# Shaping a nanobody against the acetyltransferase WcaF

The target is WcaF, a colanic acid biosynthesis acetyltransferase from Bacteroides.

Target sequence: MVRLFGAKIDWNVSLHPTVTIDYPWNLEMKDRSSLGEHCWAYAMASISIGKLSCIGKDVYLLTGSHDIEKNTFDLVTKPIVIGDGCWIATASTVLPNVTIGDYSVIGANSVVCKNVDSYCVVGGNPAKFIKKRIIKE

Starting nanobody, numbered sequentially along its chain: QVQLQESGGGLVQAGGSLRLSCAASGSISRSSTVTWYRQAPGKQREWVATMYGIRVIFYASSVEGRFTLSRDNAKNTVYLQMNSLKPEDTAVYYCNLEQGIAGYWGQGTQVTVSS

Predicted structure:
Amino acid sequence: MVRLFGAKIDWNVSLHPTVTIDYPWNLEMKDRSSLGEHCWAYAMASISIGKLSCIGKDVYLLTGSHDIEKNTFDLVTKPIVIGDGCWIATASTVLPNVTIGDYSVIGANSVVCKNVDSYCVVGGNPAKFIKKRIIKE
Amino acid sequence: QVQLQESGGGLVQAGGSLRLSCAASGSISRSSTVTWYRQAPGKQREWVATMYGIRVIFYASSVEGRFTLSRDNAKNTVYLQMNSLKPEDTAVYYCNLEQGIAGYWGQGTQVTVSS
């Protein structure tokens, strides 16, 4: 494991040059994980990305959001955990306090506001269960 | 250093529309947070809408469905389209830009909605 701009990055991690990483000391990326073009890792709290997870183009990982239940809109920060072997498709958003279980798929243009169990395909805004992921290819 | 200038406020009858602009003196990052707040006399500042990056938008429940937040990166400008305005929307509207660790505020623009 090496540190890059304070982030904990394993050897075979792929970062597109257009990626933005805020608060990089809170980001950890495991072996063979990737962040695609124009991804934003907004790591006000920790972001952990497991092995072999592919983060697609224009994906936002937002650990900071505001409390929409209050008129003062106070800042709330909570971690994001992305498991091993996940695929987060183009233009999806992961909100604070979300854990995405291993080998799950987030469909394009999704907004993930709740935990996703392992081996699940979810999608939509808000993202909802679509089907179990069956790995046979 | 970025400076923000709000414009587009004014006096409008209830049911009317206004478009506020927040113009930045420099580039607005694709990975930025733009927030509109409003403050009526004697009241606390109230959140109106926030745009994370170029596509993730949240609205306060009091304005959802009536207000639309958008941005034009080429013009370094963010817009708040306000439709179906109500007297309770009367306030000074402020834009806030956060990018990197830096935060910037405009001076505000007055919106007055008459009955």
């Amino acid at each position: 494991m090496v540190r890059l701009f304070g982030a904990k990055i394993d050897w075979n991690v792929s970062l597109h040059p257009t990626v933005t990483i805020d608060y990089p000391w809170n980001l950890e990326m495991k072996d063979r994980s990737s962040l695609g073009e124009h991804c934003w890792a907004y790591a006000m709290a920790s972001i952990s990305i497991g092995k072999l997870s592919c983060i697609g183009k224009d994906v936002y990982l937002l650990t900071g959001s505001h409390d929409i239940e209050k008129n003062t809109f106070d800042l709330v920060t909570k971690p994001i955990v992305i498991g091993d072997g996940c695929w987060i498709a183009t233009a999806s958003t992961v909100l604070p306090n979300v854990t995405i279980g291993d080998y799950s798929v987030i469909g394009a243009n999704s907004v993930v506001c709740k935990n996703v169990d392992s081996y699940c395909v979810v999608g939509g805004n808000p993202a909802k269960f679509i089907k179990k992921r069956i790995i046979k290819e | 250093q970025v400076q923000l200038q709000e414009s587009g406020g004014g006096l409008v009858q209830a049911g009317g529309s206004l478009r506020l602009s927040c113009a930045a003196s420099g580039s607005i990052s694709r990975s930025s947070t733009v927030t509109w707040y409003r403050q009526a006399p004697g009241k606390q500042r109230e959140w109106v809408a926030t745009m994370y990056g170029i596509r993730v938008i949240f609205y306060a429940s009091s304005v959802e469905g009536r207000f639309t937040l958008s941005r034009d990166n080429a013009k370094n400008t963010v817009y708040l389209q306000m439709n179906s305005l109500k007297p309770e929307d009367t306030a000074v509207y402020y834009c806030n830009l956060e990018q990197g660790i830096a935060g910037y505020w405009g001076q505000g623009t007055q919106v007055t909605v008459s009955s």

All structures and rankings here are computed, and no experiment has tested whether these designs bind.

## 1. S32W, I54L and R55V

What happens when two binding loops change at once? In the nanobody's CDR1, Ser32 grazes the target's Trp40. In CDR2, the backbone of Ile54 hydrogen-bonds to the target's Tyr60, while Arg55 lies against Tyr60 and Ala91 and hydrogen-bonds to Thr93 and the backbones of Asp58, Ala91 and Ser92.

The mutant ranks far lower than the start, with no reliable placement on the target. Valine cannot make arginine's side-chain hydrogen bonds, a plausible cause, though the three changes cannot be separated.

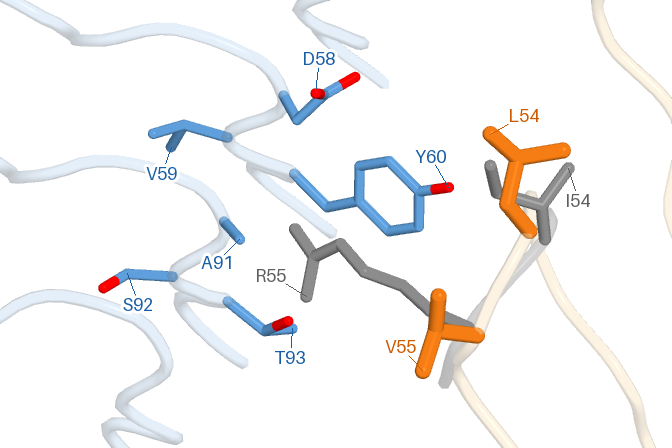
R55V and I54L overlaid on the earlier pose near the target's Asp58, Tyr60 and Thr93, with old side chains gray, new ones orange and target residues blue. Dashes in these pictures mark polar contacts in a single prediction; the description keeps to bonds found in a majority of the models.

## 2. S32G and T50P

Do residues with little contact matter? The binder's Ser32 only brushes the target's Trp40, and Thr50 in CDR2 has no steady partner.

The ranking is essentially unchanged, so the starting design stays. Gly32 still brushes Trp40. Pro50 and the binder's Thr35 meet the target's Phe73, and framework Trp47 gains contacts with the target's Lys70 and Asn71. However, the binder's Tyr52 loses its packing with Trp40, as does Val56 with Tyr60. Gains and losses may cancel.

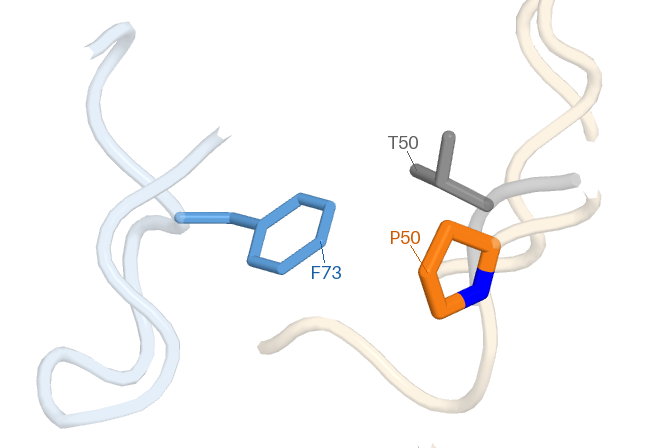
T50P beside the target's Phe73.

## 3. Y52L, R55N and F58M

Can smaller or more flexible side chains serve around CDR2? The binder's Tyr52 rests against the target's Trp40 and Leu62 and hydrogen-bonds to His66. Arg55 holds its polar network, and the binder's Phe58 skims the target's Leu95.

This mutant underperforms badly in silico, and no dependable complex emerges. Leucine lacks tyrosine's ring and hydroxyl, and asparagine has much less reach than arginine. Either loss could matter, as could the change at 58.

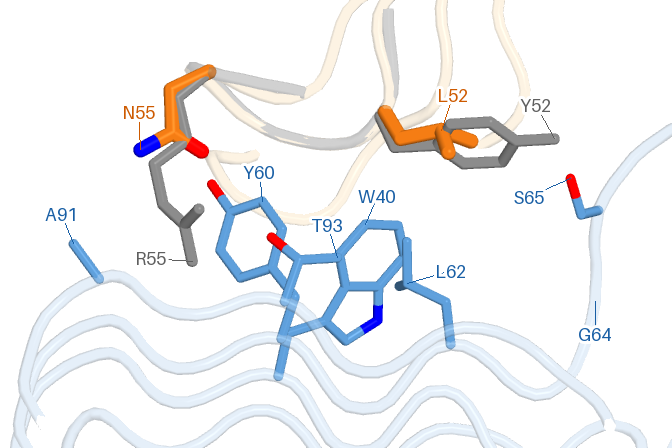
R55N and Y52L overlaid on the earlier pose, with the target's Trp40, Tyr60, Leu62 and Thr93.

## 4. S31W

What does a large ring do in place of a small polar group? Ser31 in CDR1 hydrogen-bonds to the target's Thr20 and sits against Thr20 and Trp40.

The mutant ranks lower, and the start remains the best design so far. Trp31 touches Thr20, Trp40 and now the target's His38, but the hydrogen bond is gone. Extra contact brings no benefit here, perhaps because the ring is too bulky for this spot.

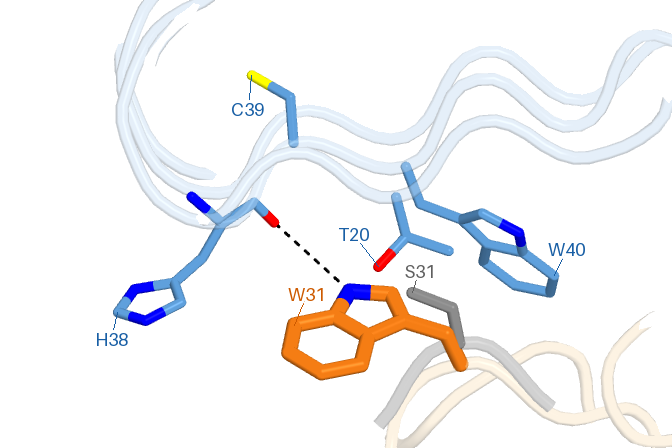
S31W among the target's Thr20, His38 and Trp40.

## 5. R55I

How does a hydrophobic residue fare at binder position 55 with nothing else altered? Arg55 both lies against the target's Tyr60 and bonds to nearby backbone groups and Thr93.

Isoleucine ranks far lower, leaving the binding mode unresolved. This single change shows that the position is sensitive. The site probably wants a side chain that can reach the target's backbone and hydrogen-bond to it, which could also account for the valine and asparagine mutants.

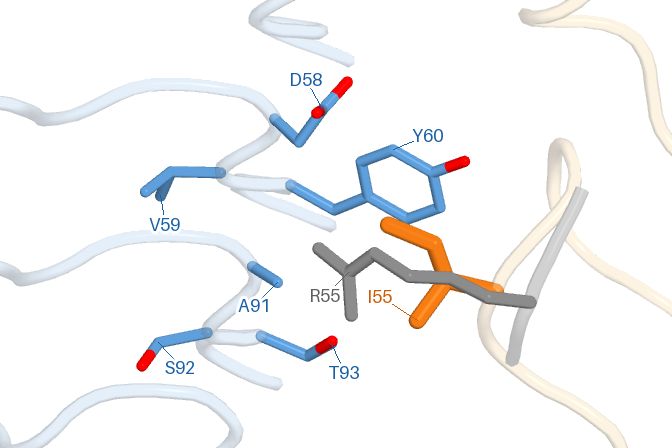
R55I overlaid on the earlier pose near the target's Asp58, Tyr60, Ala91 and Thr93.

## 6. S31D, S32I and I54F

What follows from adding both charge and bulk? The binder's Ser31 contacts the target's Thr20 and Trp40, Ser32 lightly meets Trp40, and Ile54 bonds through its backbone to Tyr60.

The mutant underperforms by a wide margin and cannot be placed with confidence. Aspartate may be costly to bury against Trp40, but either of the larger side chains could also be responsible.

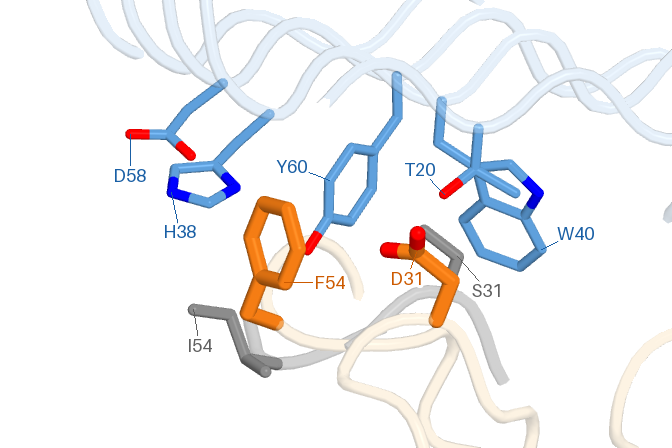
S31D and I54F overlaid on the earlier pose, with the target's Thr20, Trp40, Asp58 and Tyr60.

## 7. S31A and I101E

What if CDR1 gives up a hydroxyl while CDR3 gains an acid? The binder's Ser31 hydrogen-bonds to the target's Thr20, and Ile101 makes only glancing contact with the target's Tyr23.

The mutant outperforms the start in silico and becomes the best design so far. Ala31 stays against Thr20 and Trp40, so the hydrogen bond appears dispensable, supporting the idea that size was tryptophan's problem. Glu101 lies against Tyr23 and bonds to its backbone, despite approaching the target's like-charged Asp22. Neither change can be credited alone.

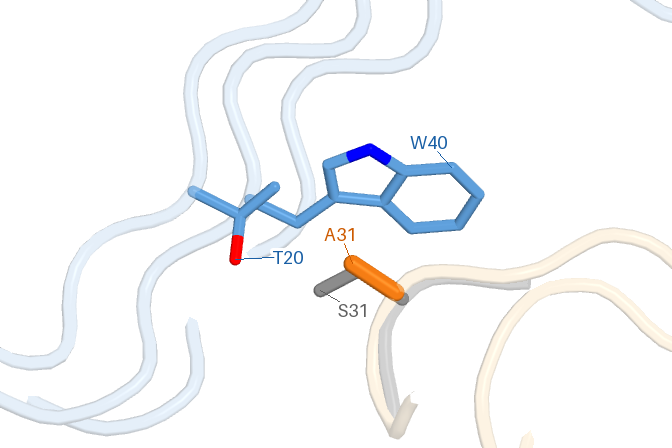
S31A next to the target's Thr20 and Trp40.

## 8. T33I

Does it matter whether a polar or a hydrophobic group faces two aromatic rings? Thr33 in CDR1 only just reaches the target's Trp40 and Tyr42.

The mutant ranks higher, and Ile33 is carried forward. It settles against both rings, and the binder's Glu101 also gains contact with the target's Asp22. Isoleucine keeps threonine's branching but offers more nonpolar surface, which likely fills the gap beside these aromatics.

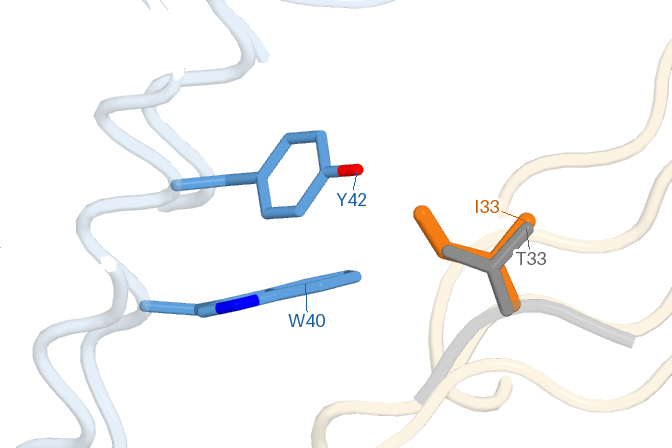
T33I beside the target's Trp40 and Tyr42.

## 9. R30W, S32G and I33G

How does CDR1 respond to one tryptophan and two glycines? The binder's Arg30 touches the target's His38 and forms a salt bridge with Asp58. Ser32 grazes Trp40, while Ile33 rests against Trp40 and Tyr42.

The ranking drops steeply, with no trustworthy pose. Gly32 was tolerated earlier, so suspicion falls on removing the salt bridge and the isoleucine's packing. Adjacent glycines may also loosen the loop.

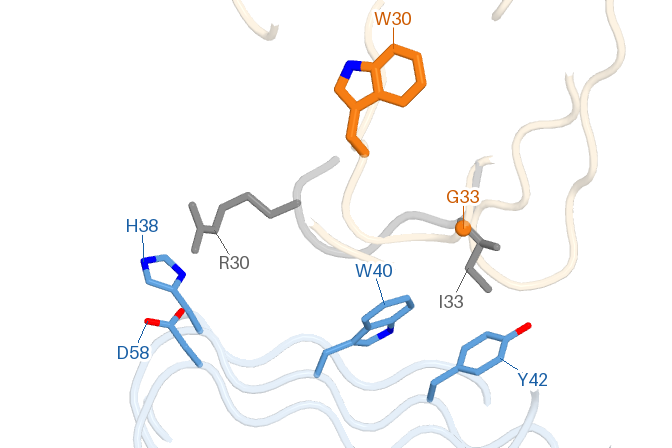
R30W and I33G overlaid on the earlier pose, with the target's His38, Trp40, Tyr42 and Asp58.

## 10. R55H, V56T and E101R

What comes of new polar groups in CDR2 and a charge reversal in CDR3? The binder's Arg55 bonds to the target's Thr93 and nearby backbone, Val56 lies against Tyr60 and Thr93, and Glu101 contacts Tyr23 and Asp22.

This mutant outperforms the best design so far in silico, and all three changes are kept. His55 retains the bond to Asp58's backbone and the packing with Tyr60 and Ala91, and adds a hydrogen bond to Tyr60. Thr56 now supplies the bond to Thr93. Arg101 lies along the target's Tyr23 and Trp25, ending the like-charge pairing with Asp22, and the binder's Tyr52 gains a bond to the backbone of the target's His66.

Arginine at 55 is therefore replaceable, perhaps because histidine and threonine share its polar work. Each change's contribution remains unknown.

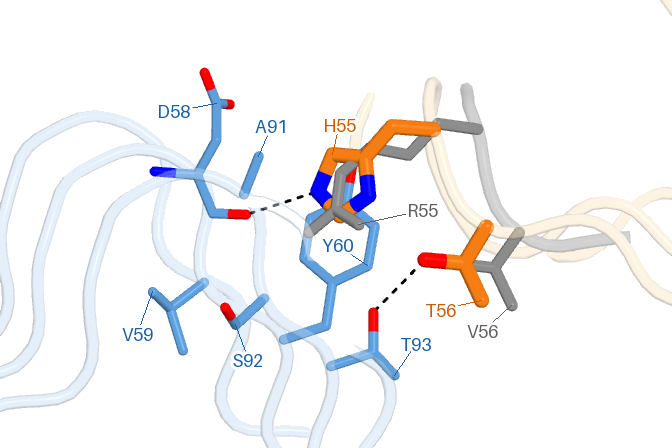
R55H and V56T near the target's Asp58, Tyr60, Ala91 and Thr93.

## 11. G53L and F58N

Can CDR2 take added bulk at one site and added polarity at another? The binder's Gly53 sits just within reach of the target's Trp40 and Tyr60. Phe58 by now nestles against the target's Ile68, Leu95 and Val111.

The mutant ranks far lower and finds no convincing pose. Leucine may not fit where glycine does, and asparagine is a poor match for a hydrophobic patch. Either could explain the drop.

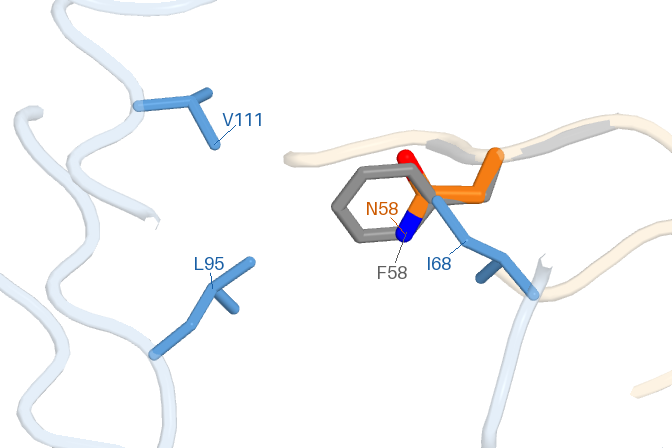
F58N overlaid on the earlier pose beside the target's Ile68, Leu95 and Val111.

## 12. I54Y

Does the side chain count when the contact comes from the backbone? That is how the binder's Ile54 hydrogen-bonds to the target's Tyr60.

Tyrosine ranks about level, so isoleucine stays. The backbone bond persists and the ring finds no new partner. This suggests that the earlier mutants carrying Leu54 or Phe54 suffered from their other changes.

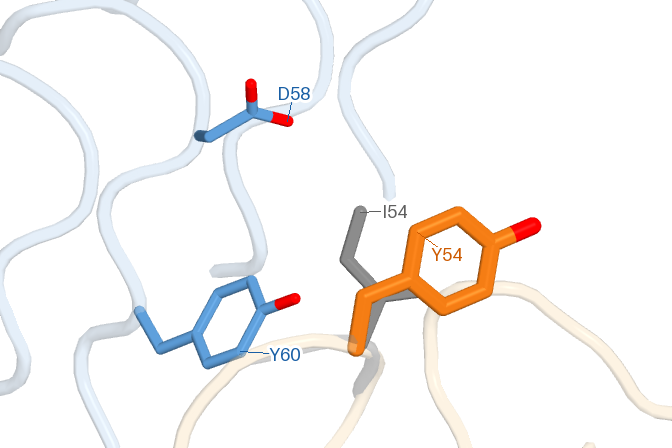
I54Y near the target's Asp58 and Tyr60.

## 13. R30M and T56K

What if a positive charge leaves CDR1 and another appears in CDR2? The binder's Arg30 hydrogen-bonds to the target's His38 and pairs with Asp58, while Thr56 touches and bonds to the target's Thr93.

The mutant severely underperforms in silico, and its placement is uncertain. Methionine cannot form the salt bridge, and lysine may be too long for a site that accepts valine and threonine. Both mutants lacking Arg30 fall sharply, though neither isolates it.

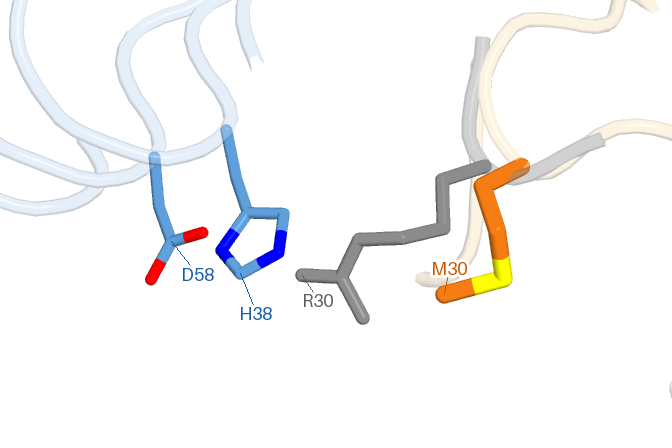
R30M beside the target's His38 and Asp58.

## 14. F58Y

How much difference can one hydroxyl make? The binder's Phe58 lies against the target's Ile68, Leu95 and Val111.

The tyrosine mutant ranks lower, so phenylalanine remains. Tyr58 keeps contact with Ile68 but loses Leu95 and Val111. The hydroxyl probably finds no partner among these hydrocarbon side chains and displaces the ring.

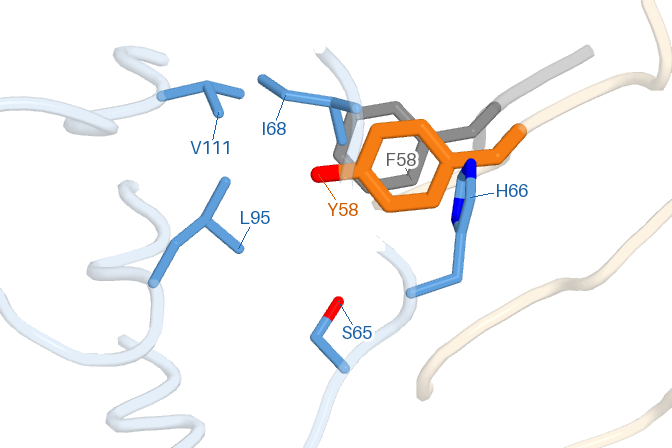
F58Y with the target's His66, Ile68, Leu95 and Val111.

## 15. I54V

What about trimming the binder's Ile54, whose backbone bonds to the target's Tyr60?

The ranking hardly moves, and the best design so far stands. Val54 makes the same bond. With smaller and larger residues both tolerated, this side chain seems to contribute little.

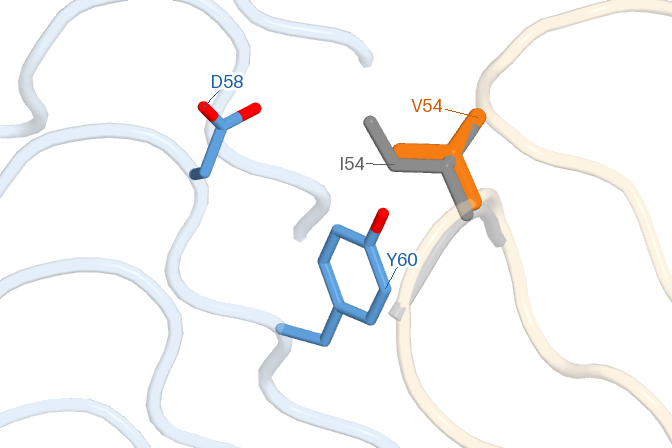
I54V near the target's Asp58 and Tyr60.

## 16. Y52N and G53T

Can two modest polar residues serve in the middle of CDR2? The binder's Tyr52 rests against the target's Trp40, Leu62 and Ser65 and hydrogen-bonds to Ser65 and His66. Gly53 skims Trp40 and Tyr60.

This mutant ranks far lower, without a credible docked arrangement. Asparagine likely cannot span tyrosine's contacts, and threonine may crowd the loop, so the cause could lie at either position.

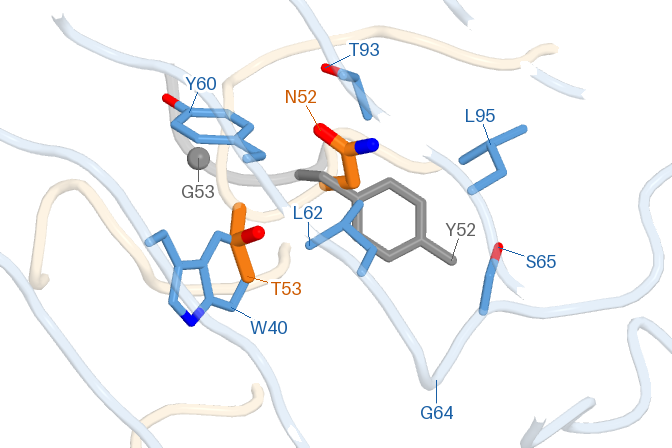
Y52N and G53T overlaid on the earlier pose, with the target's Trp40, Tyr60, Leu62 and Ser65.

## What the predictions favor

The best design overall is mutant 10, which carries S31A, T33I, R55H, V56T and I101R. It ranks far higher than the start, with a confidently predicted interface.

Final sequence: QVQLQESGGGLVQAGGSLRLSCAASGSISRASIVTWYRQAPGKQREWVATMYGIHTIFYASSVEGRFTLSRDNAKNTVYLQMNSLKPEDTAVYYCNLEQGRAGYWGQGTQVTVSS

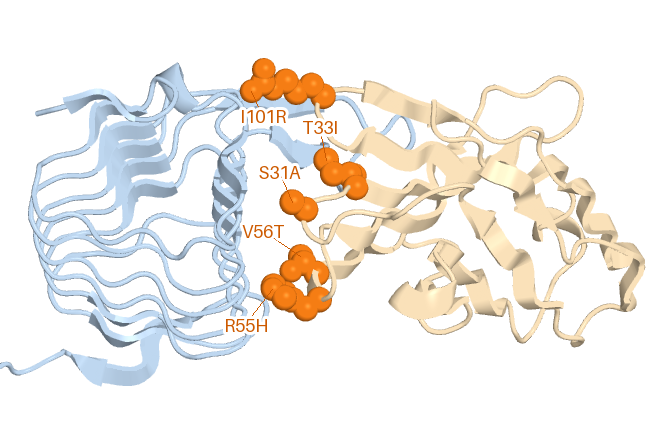
The final complex, with the target pale blue, the binder pale orange and side chains that differ from the start as orange spheres.

In CDR1, the predictions favor a small residue at 31 against the target's Thr20 and Trp40, hydrophobic Ile33 against Trp40 and Tyr42, and Arg30 paired with the target's Asp58.

In CDR2, they favor Phe58 on the target's Ile68, Leu95 and Val111 patch, and a hydrogen-bonding residue at 55 that reaches the target's backbone, best seen as His55 alongside Thr56. Tyr52 and Gly53 seem worth keeping, although they, like Arg30, were only altered in combination. Position 54 is permissive. Around this core, the binder's Trp47 and Thr50 meet the target's Phe73, and Arg101 lies along Tyr23 and Trp25.

The clearest things to avoid in the binder are a bulky ring at 31, a branched hydrocarbon at 55 and a hydroxyl on the ring at 58.